# Editing a minibinder against a bacterial phosphotransfer domain

The binder covered a varied surface: a helix lined with glutamates, a patch of leucine and isoleucine, a shallow stretch rich in glycine, and a flank bearing tyrosine and basic side chains. That surface belongs to the histidine phosphotransfer (Hpt) domain of a signal transduction histidine kinase from Desulfoluna.

Target sequence: MDLKAIGEDLGLEESEFLEIVELFLETAEADITRLKQAIDGHDMQTLTEAAHSLKGSAGNLGFTEIYRLSKEIETAAREHTLDSLGPVLDSIETLKGDIQDALNAKTA

The starting minibinder had 71 residues and met the target mainly through its second and third helices.

Starting sequence: SNEELERVFEEAKREGLSERETLKALQDANSDIVDELVAELDDESEEADERIIALQRALLKVIIELLRRLR

All structures and binding changes here were computed, and none was confirmed by measurement.

## 1. D35P

D35P, in the binder's second helix, ranked worse than the starting baseline. Asp35 had rested against target His52 and hydrogen-bonded to it. Proline cannot keep that bond and tends to distort helices, but the design could not be placed reliably, so the cause was uncertain.

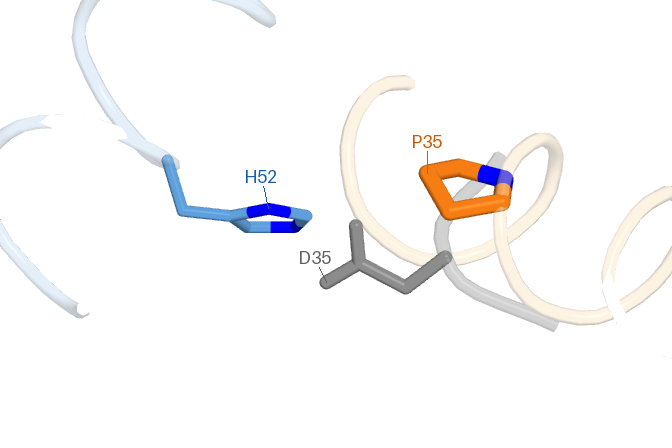
D35P laid onto the earlier pose near target His52, with the old side chain gray, the new one orange and target residues blue. Here and below, any dashes link polar atoms that lie close in one sampled model; the text follows the consensus of the predictions, so the two can differ.

## 2. R68H

Near the end of the third helix, R68H was predicted to be neutral. Arginine had formed a salt bridge with target Glu16 and a hydrogen bond to the backbone of target Gly11. Histidine hydrogen-bonded to Glu16, perhaps an adequate substitute. The baseline kept arginine.

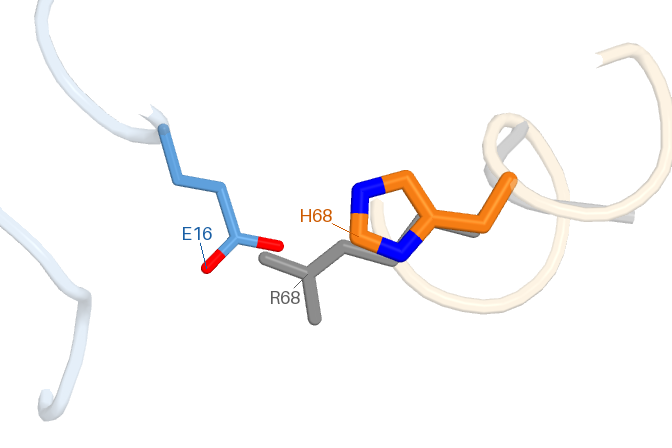
R68H beside target Glu16, with the old binder laid onto the new pose.

## 3. E19M

The second-helix edit E19M underperformed in silico. Binder Glu19 had sat close to the target's own Glu19, an unfavorable pairing of like charges. Removing that charge with methionine was evidently not enough, and no dependable pose emerged to explain the decline.

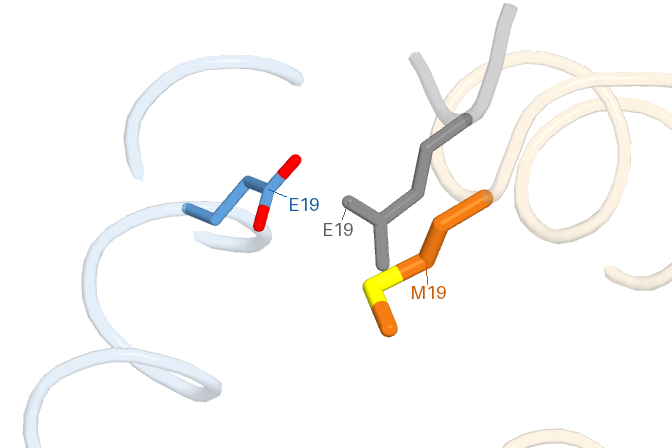
Binder edit E19M opposite target Glu19.

## 4. E44T

E44T, in the loop before the third helix, left the ranking about unchanged. Glutamate had made a backbone hydrogen bond with target Lys71 and a salt bridge with target Arg78, whereas threonine only grazed Lys71. Those loop contacts appeared dispensable, although a new contact between binder Ile53 and target Thr64 may have compensated.

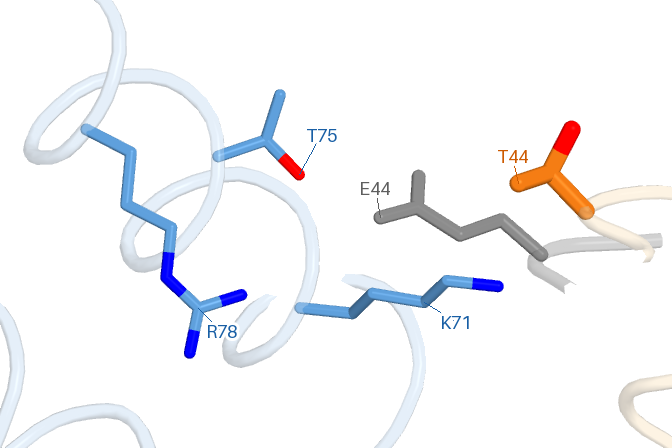
E44T near target Lys71, Thr75 and Arg78.

## 5. E19R and Q56S

Together, E19R and Q56S outperformed the baseline in silico. Binder Arg19 lay against target Glu19, replacing repulsion with a salt bridge. On the third helix, Gln56 had hydrogen-bonded to the backbone of target Gly56; the shorter serine bonded to target Asn60 instead.

Binder Gln27 also took over from Asn30 as a hydrogen-bond partner of target Asn60. The charge reversal was an appealing explanation, but this design could not separate the two edits. Both entered the baseline.

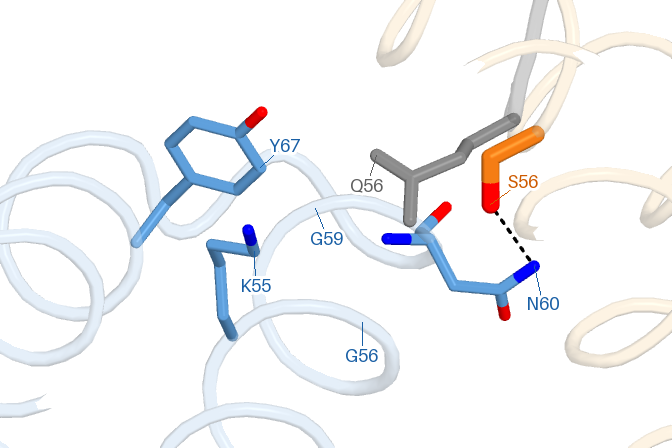
Q56S among target Lys55, Gly56, Gly59, Asn60 and Tyr67.

## 6. R19E and D35H

Combining R19E with D35H gave a design that ranked far worse. The first edit put an acid back where arginine had paired with target Glu19, and the second replaced the aspartate bonded to target His52. Either could have hurt, and the predicted complex was too uncertain to tell.

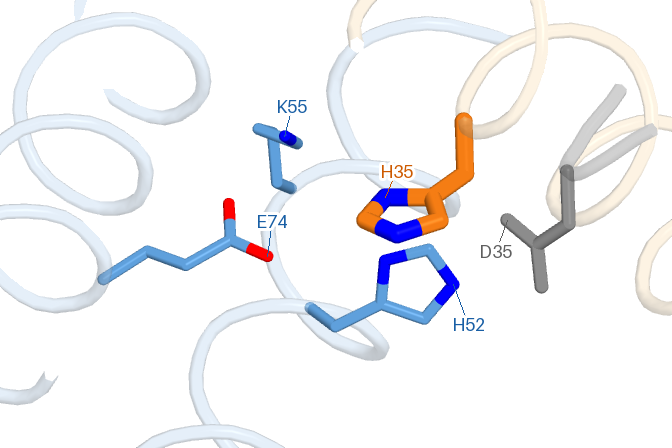
D35H near target His52, Lys55 and Glu74.

## 7. D49Y and R57N

With D49Y and R57N in the third helix, the design was expected to be a much weaker binder. Asp49 had hydrogen-bonded to target Tyr67 and paired with Lys71, while Arg57 had touched target Leu10 and Asn60. A bulky, uncharged tyrosine would forfeit the salt bridge, but there was no trustworthy pose and neither edit was tested alone.

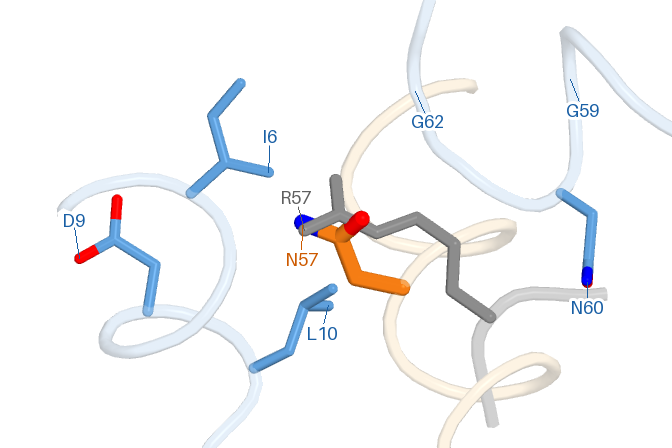
R57N with the surrounding target residues, including Leu10, Gly59 and Asn60.

## 8. S31H

S31H, in the second helix, was predicted to be beneficial. Serine had made no lasting contact, while histidine reached target Gly56 and hydrogen-bonded to its backbone. Glycine leaves the main chain exposed, which probably suited a longer polar side chain. His31 joined the baseline.

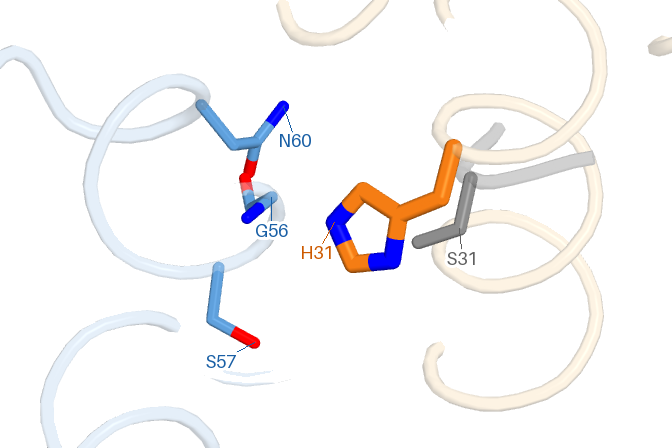
S31H facing target Gly56, Ser57 and Asn60.

## 9. R19M

R19M ranked far below the baseline. The salt bridge to target Glu19 vanished, and methionine found no stable partner. Binder Leu23, Gln27 and Leu60 also lost contacts, and new ones with target His52 and Arg68 did not make up the difference. This single edit suggested that position 19 needed the charge pairing that arginine supplied.

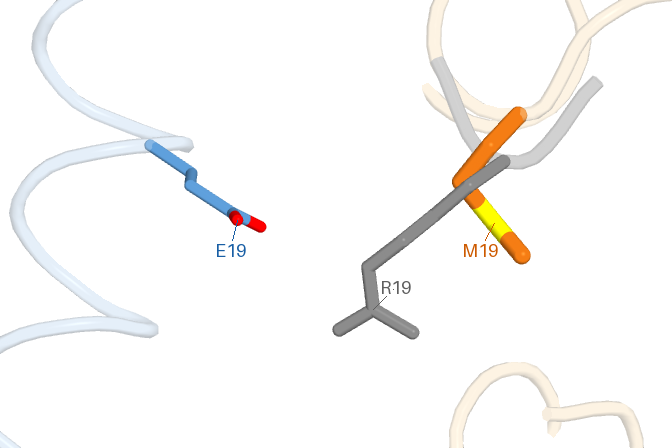
Binder edit R19M across from target Glu19.

## 10. I52M

The third-helix edit I52M made little difference in silico. Isoleucine had only brushed target Tyr67, and methionine made no consistent contact, so there was apparently little to lose.

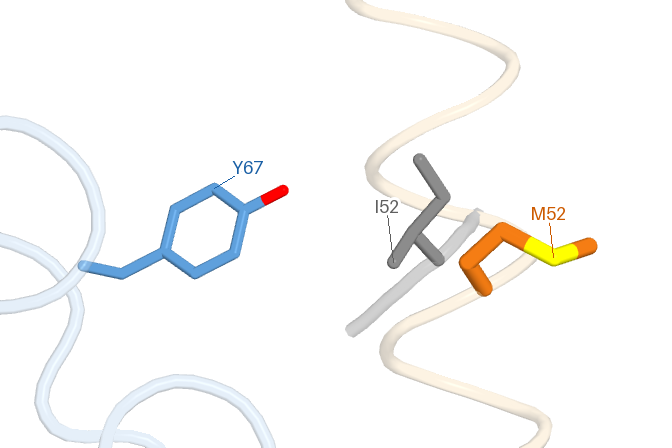
I52M next to target Tyr67.

## 11. R20L

In the second helix, R20L was predicted to be deleterious. Arginine had leaned on target Leu23 and formed a salt bridge with target Glu26. Leucine kept neither contact, plausibly because it is shorter and uncharged.

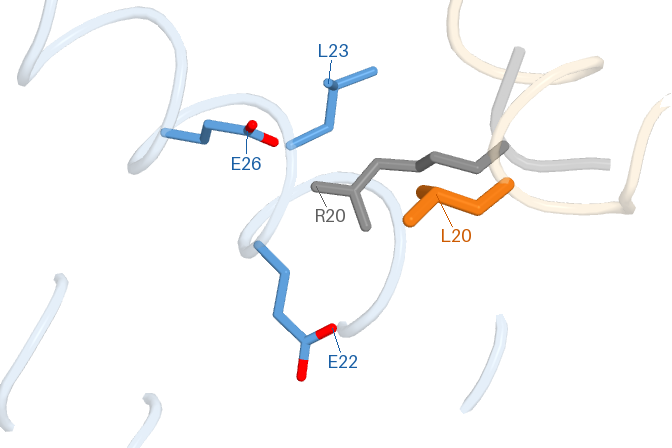
R20L near target Glu22, Leu23 and Glu26.

## 12. E44N

E44N ranked level with the baseline. Asparagine preserved both the packing and the backbone hydrogen bond with target Lys71. As with threonine earlier, the loop did not seem to need a negative charge here.

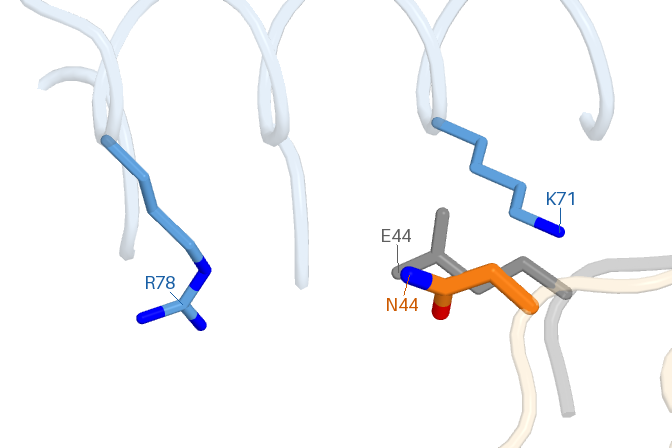
E44N beside target Lys71 and Arg78.

## 13. E46D

Early in the third helix, E46D came out neutral in the predictions. The shorter acid lost a salt bridge with target Arg68, and binder Ser56 lost a bond to the backbone of target Asn60. Neither interaction appeared essential.

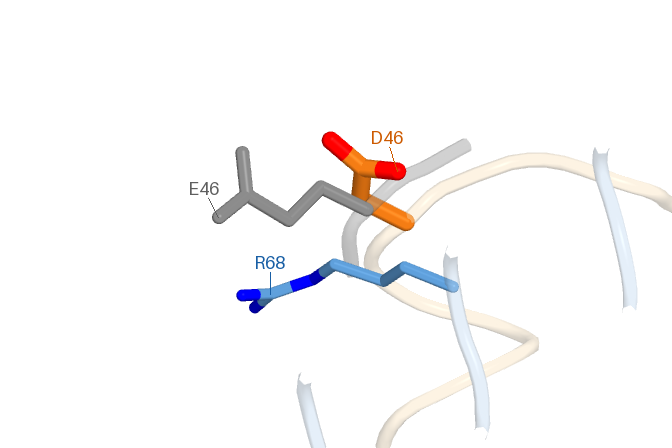
E46D and target Arg68.

## 14. R20K

The R20K design was expected to bind about as well as the baseline, which retained arginine. Lysine gave up the contact with target Leu23 but held the salt bridge to Glu26. Set beside the leucine result, this pointed to positive charge as the useful feature at position 20.

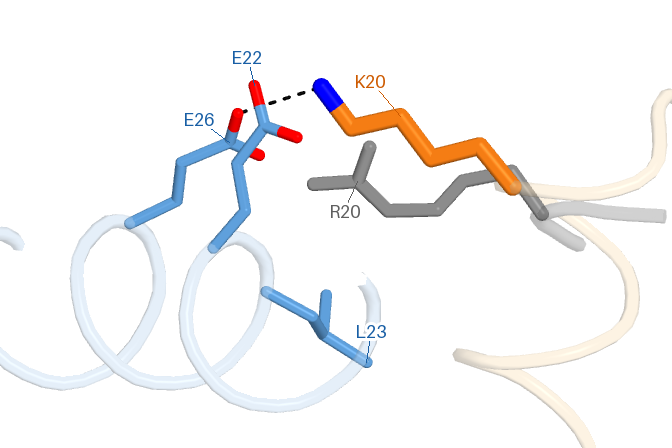
R20K facing target Glu22, Leu23 and Glu26.

## 15. R57Q

R57Q ranked far better and became part of the baseline. Arginine had lain against target Leu10 and Gly62. Glutamine kept the Leu10 contact, settled against target Asn60 and hydrogen-bonded to the backbone of target Gly59, although binder Ser56 lost its bond to the Asn60 backbone.

A neutral amide of this length probably fitted the shallow site better. The shorter asparagine had been tried only alongside D49Y, so its own effect remained unknown.

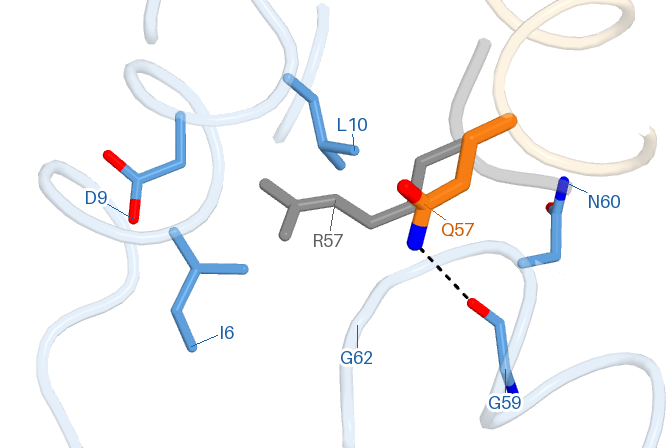
R57Q amid target residues including Leu10, Gly59, Asn60 and Gly62.

## 16. D35S

D35S performed much like the baseline in silico and was not adopted. Serine maintained the hydrogen bond to target His52, suggesting that a small polar group was sufficient without the charge.

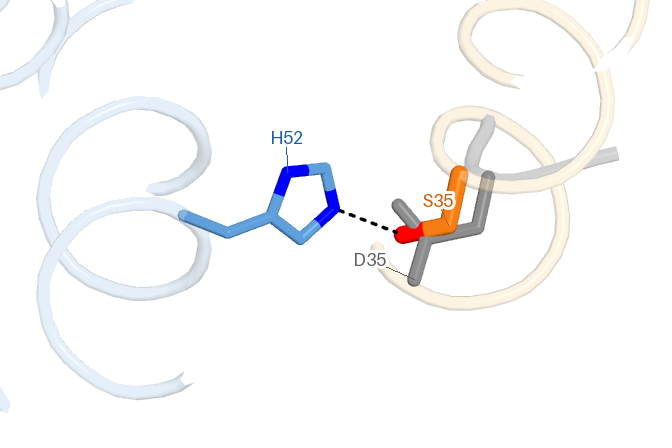
D35S alongside target His52.

## 17. D35P and R68L

Paired, D35P and R68L were predicted to be strongly deleterious. Proline removed the side chain bonded to target His52, and leucine removed the charge paired with target Glu16. No reliable binding arrangement was found. Proline had already ranked worse on an earlier baseline, but leucine's share could not be isolated.

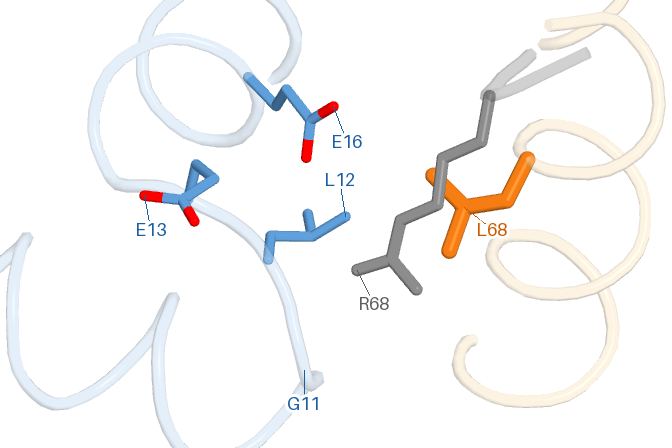
R68L near target Gly11, Leu12, Glu13 and Glu16.

## The resulting binder

The best overall was design 15, which carried E19R, S31H, Q56S and R57Q and ranked far better than the start.

Final sequence: SNEELERVFEEAKREGLSRRETLKALQDANHDIVDELVAELDDESEEADERIIALSQALLKVIIELLRRLR

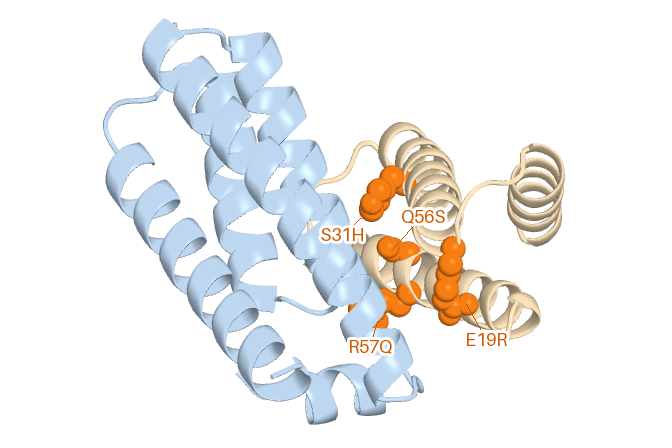
The final complex, with the target pale blue, the binder pale orange and side chains that differ from the start as orange spheres.

## What this target wants

Along the target's acidic helix, the predictions favored positive side chains: arginine at binder position 19 for Glu19, and arginine or lysine at 20 for Glu26. At 68, either arginine or histidine served as a partner for target Glu16.

Around target Gly56, Gly59 and Asn60, they favored polar side chains able to fit a shallow surface. Binder Gln57 brought the largest gain, His31 helped on its own, and Ser56 arrived as part of a beneficial pair. In the final model, His31 lay against target Ser57 and Asn60, so its initial backbone bond may not have been essential.

Binder Leu23, Leu60 and Ile64 covered the hydrophobic patch around target Ile20, though none was edited. Binder Asp49 engaged target Tyr67 and Lys71, and a small hydrogen-bonding residue at 35 suited target His52. Binder positions 44, 46 and 52 tolerated the substitutions tried.

The predictions argued against hydrophobic replacements at 19 or 20 and proline at 35. More tentatively, since the evidence came from paired edits, they also disfavored glutamate at 19, histidine at 35, tyrosine at 49, asparagine at 57 and leucine at 68.